The starting design is a nanobody of 126 residues, set against an SMI1/KNR4 family (SUKH-1) protein from Chitinophagaceae, or possibly one domain of it. The structures and effects described here come from computer prediction, and real binding may differ.

The target sequence: MDKLSQIEWEDKILLPQIYKDFYRRCSRSIPAGLVGTDLRNYYPDLNKGAIELLEDDGAEIFLDSNDFVFMMHQGYMFWYFKADGNPDPIVFGYHENRLEPDNMGCFSNFIKEFL

The starting nanobody, numbered sequentially rather than by an antibody scheme: QVQLVESGGGLVQAGDSLRLSCAASGRTSSLKAMAWFRQAPGKEREFVAAIILAGGIPYYADSVRGRFTISKDNAKNTVNLRMNSLKSEDTAIYYCAASTELDGEYIRSEGFYDYWGQGTQVTVSS

This is the structural model for those sequences.
């Protein structure tokens, strides 16, 4: 069972194919714009880090079991989407001390500037 | 052929907040990163904050992290620096810079940036 299938099975989520393609692309080489940003390829527990940041801020945002954190930058920003079967989900970003997430557009548009 | 114009500088008291803006014009579609540097009297210019325009990925100098926030406004080709909890040591000329390169490793380096604004003065009195 490959790592993406393990994530889906263990977390009881369905990851969109465009995210799986992005994951596999980043496994071969990190795009230059993502150097210094934590990806699931090398940091399997990004949801834990995101929850810790929200708690540290005193934010009333709750990440549920369908919220999939796929990028985290240096402990002060993370990006997530809902893994709810949408093939091109909206990306949300949270920056420390913002107390609200920002809508970053659909995943396909979000990642194309990196690739 | 990119022009950068800073605004929002001024005189404030310690503990105050200030927001700097950098408006980019010209051939802005090639820009990949924008940054703020600052230079205090008698000191070398130093990195403050940067943003990779794709994805809005921010970088901060340790001295400003938690107090300053860099953000972009895609509709206006504008990058903002919100500066909270200002200290007298934040007094400097703040320069906007921009690059057509996308590289998280070199984003803190002056040599990475091709375009520079004229700077805006921020003065923090105690």
């Amino acid at each position: 069972m490959d790592k993406l299938s393990q994530i889906e099975w263990e977390d009881k989520i369905l990851l969109p194919q465009i995210y799986k393609d992005f994951y596999r692309r980043c496994s071969r080489s990190i795009p230059a714009g993502l150097v210094g940003t934590d990806l699931r390829n090398y940091y399997p527990d990004l949801n834990k880090g995101a929850i810790e940041l929200l708690e540290d801020d005193g934010a009333e945002i709750f990440l549920d079991s369908n919220d999939f954190v796929f990028m985290m930058h240096q402990g002060y920003m993370f990006w997530y989407f809902k893994a709810d079967g949408n093939p091109d989900p909206i990306v949300f970003g949270y920056h420390e001390n913002r107390l609200e997430p920002d809508n970053m557009g659909c995943f396909s548009n979000f990642i194309k500037e990196f690739l | 052929q990119v022009q950068l114009v800073e605004s929002g500088g001024g005189l404030v008291q310690a503990g105050d907040s200030l927001r700097l803006s950098c408006a980019a014009s010209g051939r802005t579609s090639s820009l990949k990163a924008m940054a703020w540097f600052r230079q205090a009297p008698g000191k070398e210019r130093e990195f403050v904050a940067a943003i990779i325009l794709a994805g809005g990925i921010p970088y901060y100098a340790d001295s400003v992290r938690g107090r300053f926030t860099i953000s972009k406004d895609n509709a206006k080709n504008t990058v903002n620096l919100r500066m909270n909890s200002l200290k007298s040591e934040d007094t400097a000329i703040y320069y906007c810079a921009a690059s057509t390169e996308l590289d998280g490793e070199y984003i803190r380096s002056e040599g990475f940036y091709d375009y520079w604004g004229q700077g805006t003065q921020v003065t923090v009195s105690s």

CDR2 makes much of the contact. Its Ile52 rests on target Gly33, Ala54 on helical Glu113 and Phe114, and Ile57 on His73, Trp79 and Phe114. The backbone of Gly55 hydrogen-bonds to target Trp79, and that of Pro58 to His73 and Tyr76. From the framework, Tyr60 lies against target Tyr76 and His95, while Arg65 forms a salt bridge with Glu96. In CDR3, Leu102 meets target Gly33, and Gly104 shares a backbone hydrogen bond with Ala32. This design is the first incumbent, the best so far, on which substitutions are made and against which they are judged.

Were the binder to carry L102M in CDR3, how would it fare against the target? Likely far better, and this design becomes the incumbent. Met102 lies against target Gly33 just as leucine does, so the contacts alone do not explain the gain. An unbranched, flexible side chain may settle more closely over the helix where glycine leaves it exposed.

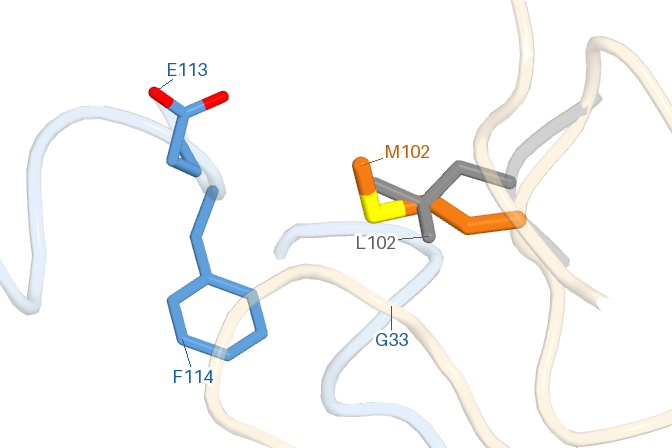
L102M is shown near target Gly33, Glu113 and Phe114, with the old side chain gray, the new one orange and the target's residues blue. These views use one predicted model apiece and draw its polar contacts as dashes; a bond that most other predictions lack is treated as absent in the text.

Would I52L and L53W in CDR2, with R108Y in CDR3, make the binder better? Probably, yes, and all three are carried forward. Leu52 keeps the contact with target Gly33, and Trp53 grazes Glu113 where leucine has no stable partner. Tyr108 hydrogen-bonds to target Gln74, which arginine only brushes. Elsewhere, Met102 gains target Phe114 and Pro58 gains His95, while Tyr59 loses its hydrogen bond to the target's Val35 backbone and Thr69 leaves His95. The credit cannot be divided among the substitutions.

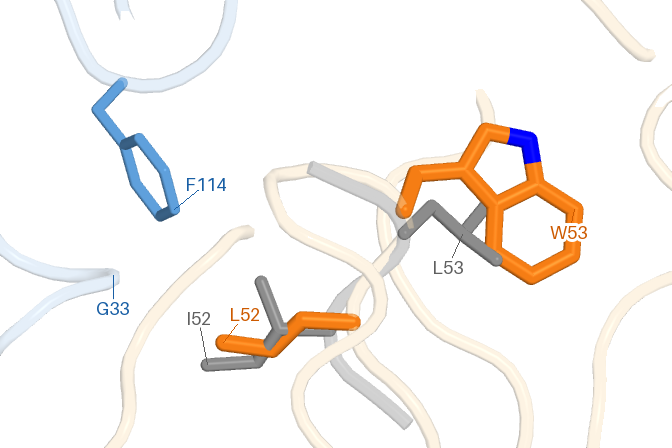
I52L and L53W are shown with target Gly33 and Phe114.

Is this a worse binder than the incumbent after M102V? Yes, it is predicted to bind far worse. Methionine in this CDR3 position spans target Gly33 and Phe114, whereas valine only skims Ala32 and Gly33. Both are hydrophobic, so the difference is probably reach, valine being short and branched close to the backbone.

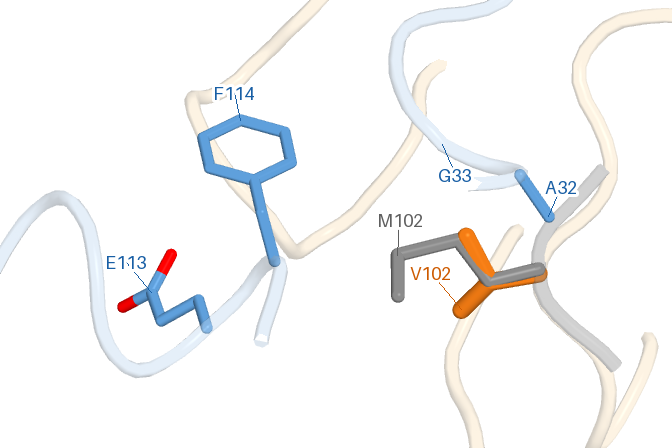
M102V is shown with target Ala32, Gly33, Glu113 and Phe114.

Do W53L and Y59H in CDR2, with D103N in CDR3, disrupt association with the target? Yes, severe disruption is predicted. Leu53 grazes target Glu113 as tryptophan does, and Asn103 sits more firmly on Ala32 than aspartate. However, His59 makes only glancing contact with target His73 and Tyr76, where tyrosine lies snugly on His73, and Tyr108 loses its bond to Gln74. The looser fit may contribute, but no single substitution can be blamed.

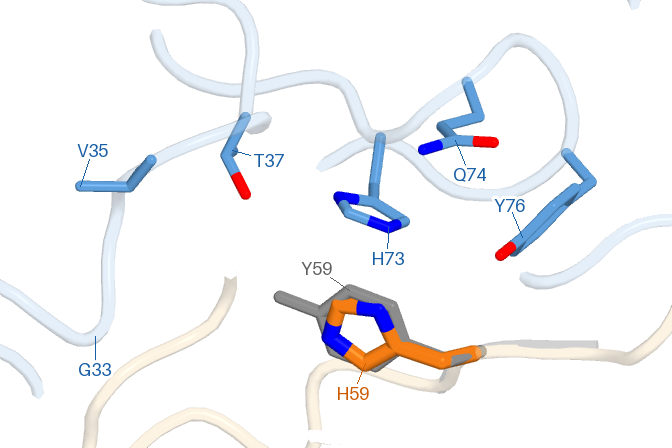
Y59H is shown among target residues including His73, Gln74 and Tyr76.

How would a binder carrying G104Y in CDR3 compare with the incumbent? It would likely be worse. Tyrosine presses on target Ala32 and Gly33, but glycine's backbone hydrogen bond with Ala32 is gone. Met102 also loses target Gly33 and Phe114, and Tyr108 loses Gln74, although Thr69 regains His95. The ring seems to win its own contacts by displacing the rest of the loop.

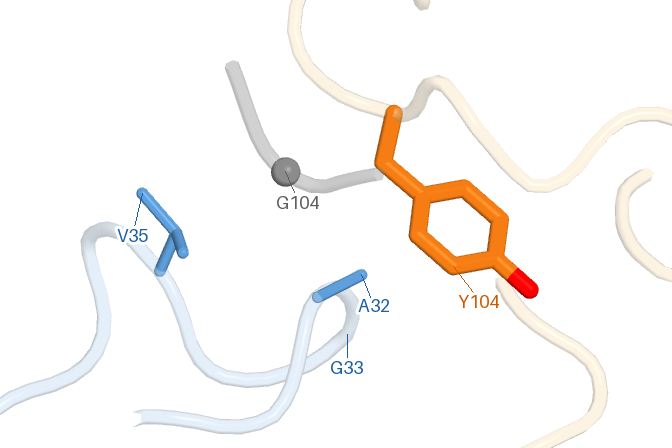
G104Y is shown with target Ala32, Gly33 and Val35.

Would G55A in CDR2 improve the binder? Probably not; it looks far worse. Gly55 offers its backbone to target Trp79, and with alanine the binder can no longer be placed reliably. Such a response to one methyl group suggests that the loop needs either the close approach or the backbone angles that glycine allows.

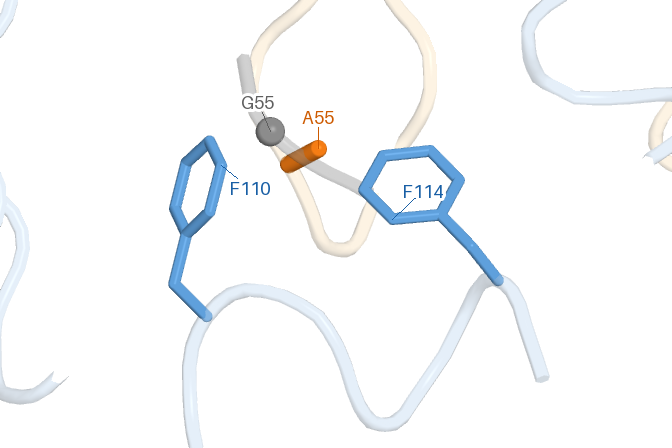
G55A is shown with target Phe110 and Phe114.

Does G56L, the next position along CDR2, leave a worse binder than the incumbent? Yes, binding is expected to be much weaker. Glycine just brushes target Met77, while leucine settles against Met104. That hydrophobic pairing looks reasonable and does not account for the loss, so the cost may lie in the shape of the loop.

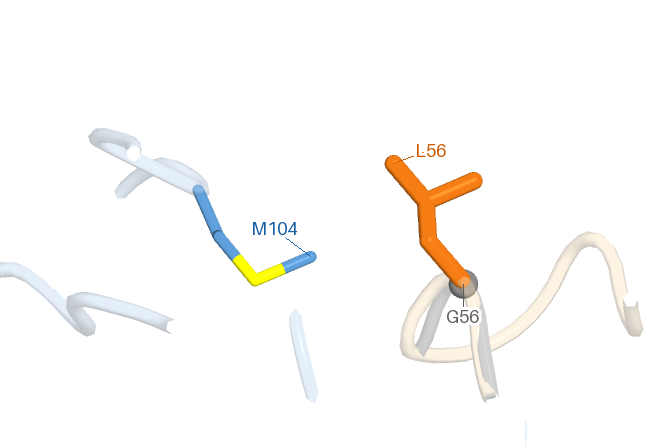
G56L is shown beside target Met104.

Is association disrupted by A54M in CDR2 together with D103S and Y108N in CDR3? Yes, and heavily, according to the prediction. In the incumbent, Ala54 fits against target Glu113 and Phe114, Asp103 grazes Ala32, and Tyr108 bonds to Gln74. This design has no dependable placement, so its new contacts are unknown. Crowding by methionine at the helix is one possible cause among several.

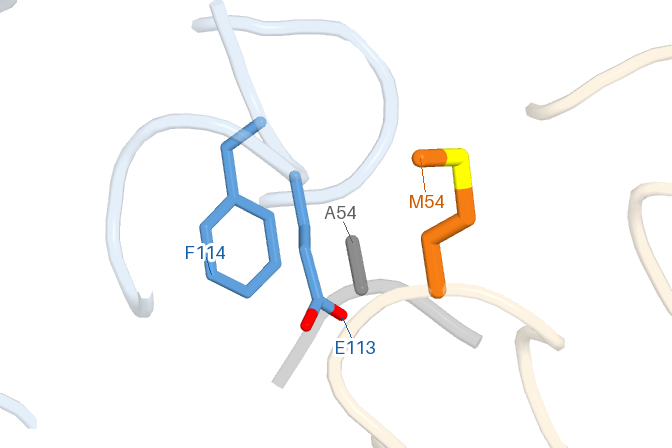
A54M is shown with target Glu113 and Phe114.

Were CDR2 to carry G55I, I57V and Y59E, how would the binder fare? Likely far worse than the incumbent, with its position on the target left uncertain. The design replaces the glycine that bonds to target Trp79, shortens the side chain lying on His73, Trp79 and Phe114, and exchanges a ring on His73 for an acid. Given G55A, losing the glycine could be enough, so little is learned about the other two.

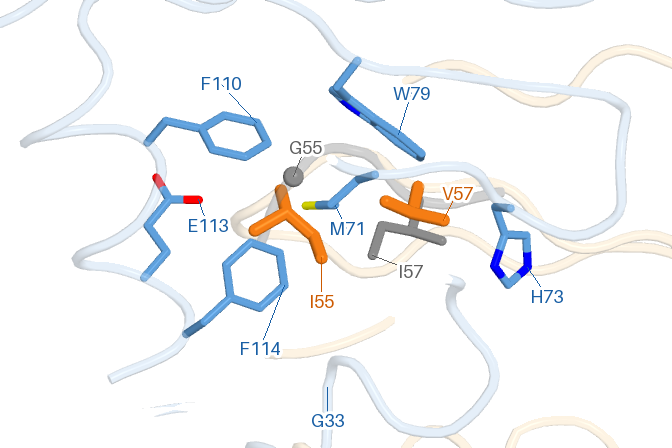
I57V and G55I are laid onto the earlier design's pose, near target residues including His73, Trp79 and Phe114.

Would G56E and Y59F in CDR2, plus Y108F in CDR3, make the binder better? Probably not; the design looks much worse. Glu56 reaches target Met104, putting a charge against a nonpolar side chain, while Phe59 preserves the contact with His73. Phe108 lacks the hydroxyl for bonding to target Gln74 and finds no lasting partner. The effects cannot be separated, though replacing Gly56 again accompanies a large loss.

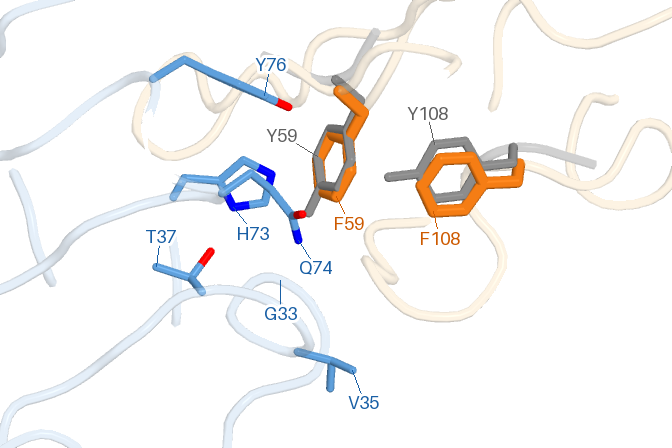
Y59F and Y108F are shown with target residues including His73, Gln74 and Tyr76.

Is the binder worse than the incumbent after A54W in CDR2? Yes, far worse in the prediction. Alanine touches both Glu113 and Phe114 of the target, but tryptophan keeps only Glu113, and neighbouring Gly55 loses its hydrogen bond to Trp79. The bulky ring probably pushes the loop out of its seat.

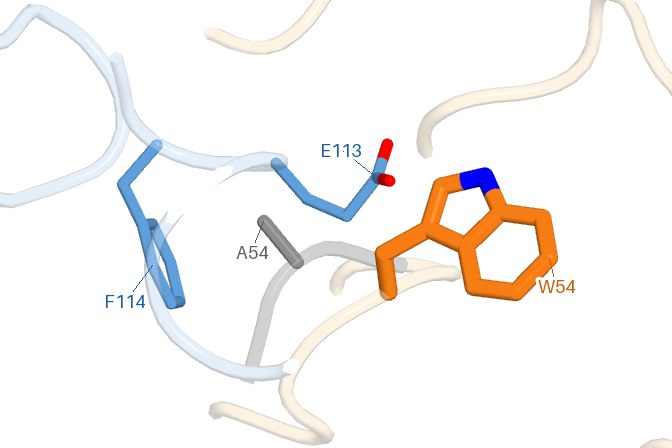
A54W is shown with target Glu113 and Phe114.

Does A54R at the same position disrupt association? Yes, it is expected to do so severely. Arginine could in principle pair with target Glu113, yet alanine's close fit on Glu113 and Phe114 gives way to a complex with no trustworthy arrangement. Together with the methionine and tryptophan designs, this suggests that size matters more here than complementary charge.

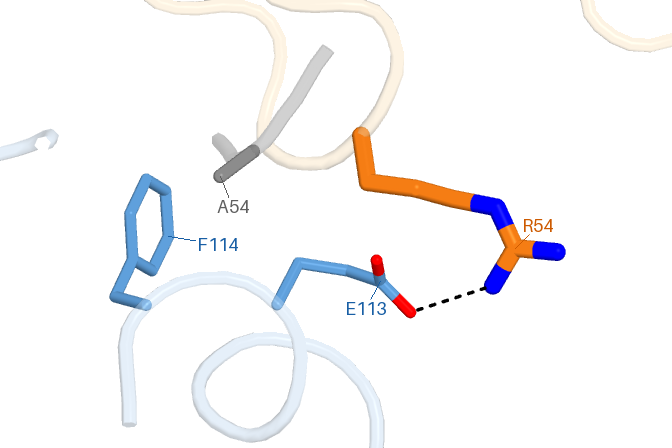
A54R is shown with target Glu113 and Phe114.

With P58A in CDR2, how would the binder fare relative to the incumbent? Likely better, and this design takes over as the incumbent. Alanine keeps the backbone hydrogen bonds to target His73 and Tyr76 while giving up proline's packing against Tyr76, Met77 and His95. The lost contacts offer no explanation for a gain. Perhaps the backbone, freed from the proline ring, makes its bonds with less strain.

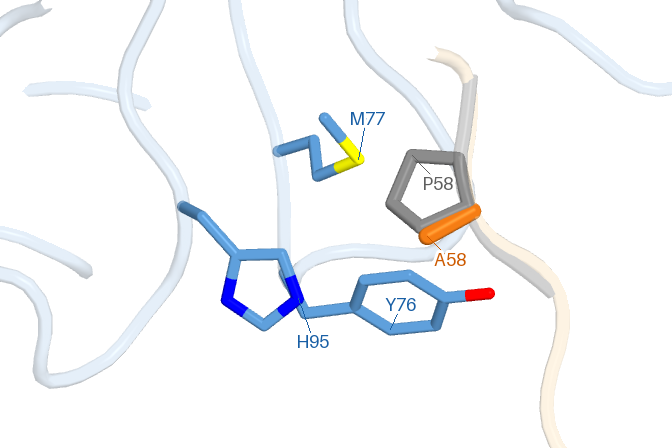
P58A is shown with target Tyr76, Met77 and His95.

Would W53E and A58P in CDR2, with G104E in CDR3, give a better binder? Probably not; it looks far worse. Glu53 puts a negative charge close to target Glu113, and the restored proline again lies on Tyr76 and Met77. Glu104 trades glycine's bond with target Ala32 for hydrogen bonds to the backbone of Gly33, Leu34 and Val35. Meanwhile, Met102 loses target Phe114 and Tyr108 loses Gln74. Repulsion, the returning proline and a shifted CDR3 could all contribute.

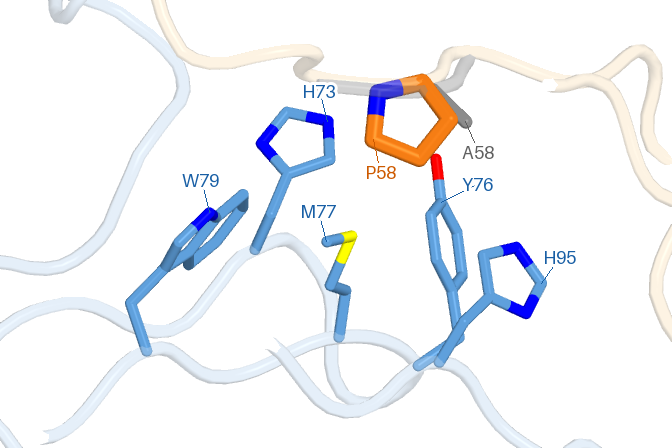
A58P is shown with target His73, Tyr76, Met77, Trp79 and His95.

Does G55E in CDR2 make for a worse binder than the incumbent? Yes, the predicted loss is large. Where glycine bonds to target Trp79, glutamate leaves the binder without a convincing placement. Charge may add to the trouble, but neutral alanine also fares badly, which points to the loss of glycine itself.

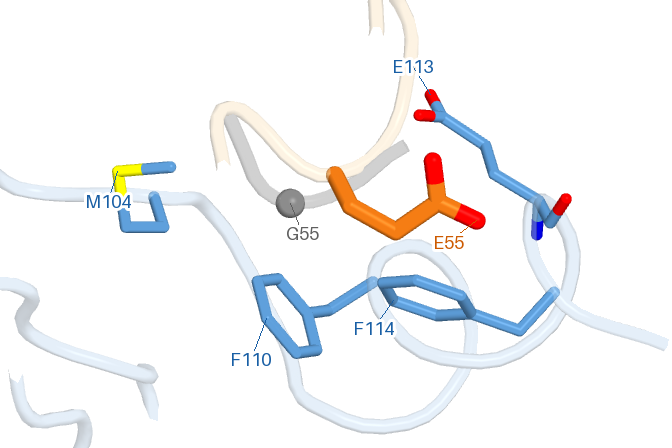
G55E is laid onto the earlier design's pose, beside target Met104, Phe110, Glu113 and Phe114.

Do A54S and G55L in CDR2, with D103L in CDR3, disrupt association? Yes, the modelled association is greatly weakened. Ser54 keeps target Glu113 but loses Phe114, and Leu55 lies on Phe110 and Phe114 instead of bonding to Trp79. Leu103 lacks even aspartate's light touch on target Ala32. Ile57 and Met102 both lose target Phe114, and Gly104 loses its bond with Ala32, though Met102 picks up that residue. Leu55 may be taking Phe114 from its neighbours, but this design cannot isolate the cause.

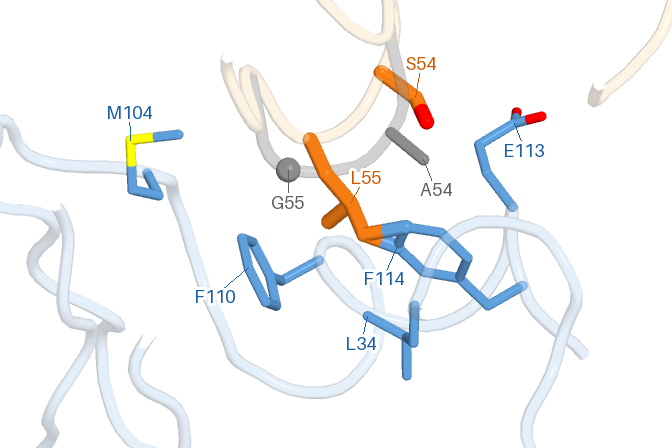
G55L and A54S are shown with target residues including Phe110, Glu113 and Phe114.

Were the binder to carry Y59N in CDR2, how would it compare? Likely on par with the incumbent, which stays. Asparagine hydrogen-bonds to target His73 where tyrosine lies against it, and Tyr108 loses its bond to Gln74. Either the changes offset each other, or neither the ring nor that bond is essential.

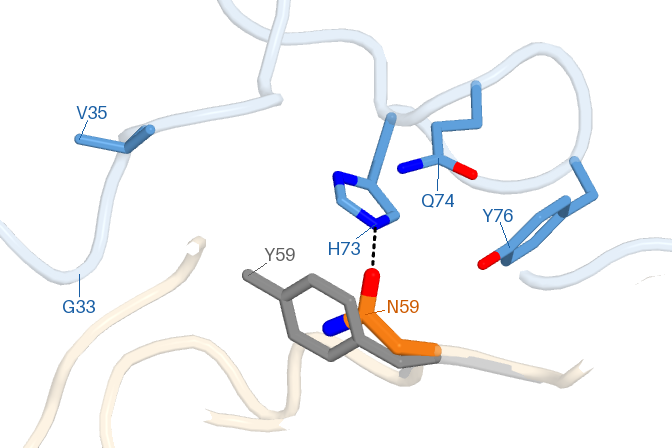
Y59N is shown with target residues including His73, Gln74 and Tyr76.

The best design overall carries I52L, L53W, P58A, L102M and R108Y. It is predicted to bind far better than the start, with a confidently modelled interface.

Its sequence: QVQLVESGGGLVQAGDSLRLSCAASGRTSSLKAMAWFRQAPGKEREFVAAILWAGGIAYYADSVRGRFTISKDNAKNTVNLRMNSLKSEDTAIYYCAASTEMDGEYIYSEGFYDYWGQGTQVTVSS

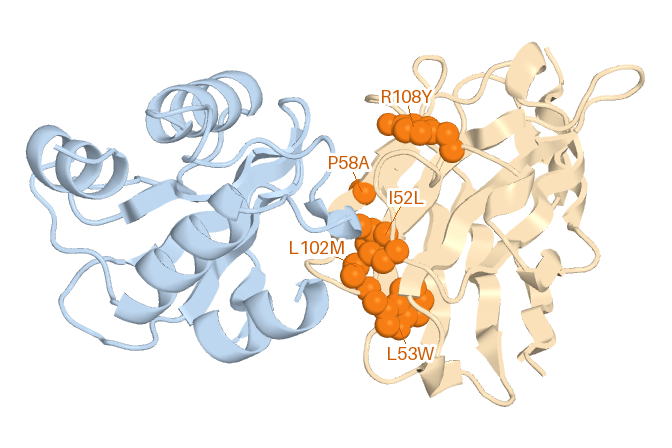
The whole final complex is shown with the target pale blue, the binder pale orange and the side chains that differ from the start as orange spheres.

Against this target, the predictions favor a compact CDR2 that brings its backbone close to the surface. That means alanine at binder position 54 against target Glu113 and Phe114, glycine at 55 bonding to Trp79, and glycine at 56. Alanine is preferred to proline at 58, where the backbone bonds to target His73 and Tyr76. Hydrophobic Leu52 covers target Gly33, and Ile57 covers His73, Trp79 and Phe114. Position 59 accepts tyrosine or asparagine beside target His73. Framework Tyr60 and Arg65 engage target Tyr76, His95 and Glu96, although neither is tested by substitution.

In CDR3, the predictions favor a long, flexible hydrophobic side chain at 102, with methionine bridging target Gly33 and Phe114, and glycine at 104 for the backbone bond with Ala32. Tyr108 suits target Gln74, but its separate value is unproven. They weigh against bulk at 54, side chains at 55, 56 or 104, a short branched residue at 102 and, less certainly, an acid near target Glu113. Added contacts tend not to help the modelled complex when they cost the loops their close fit.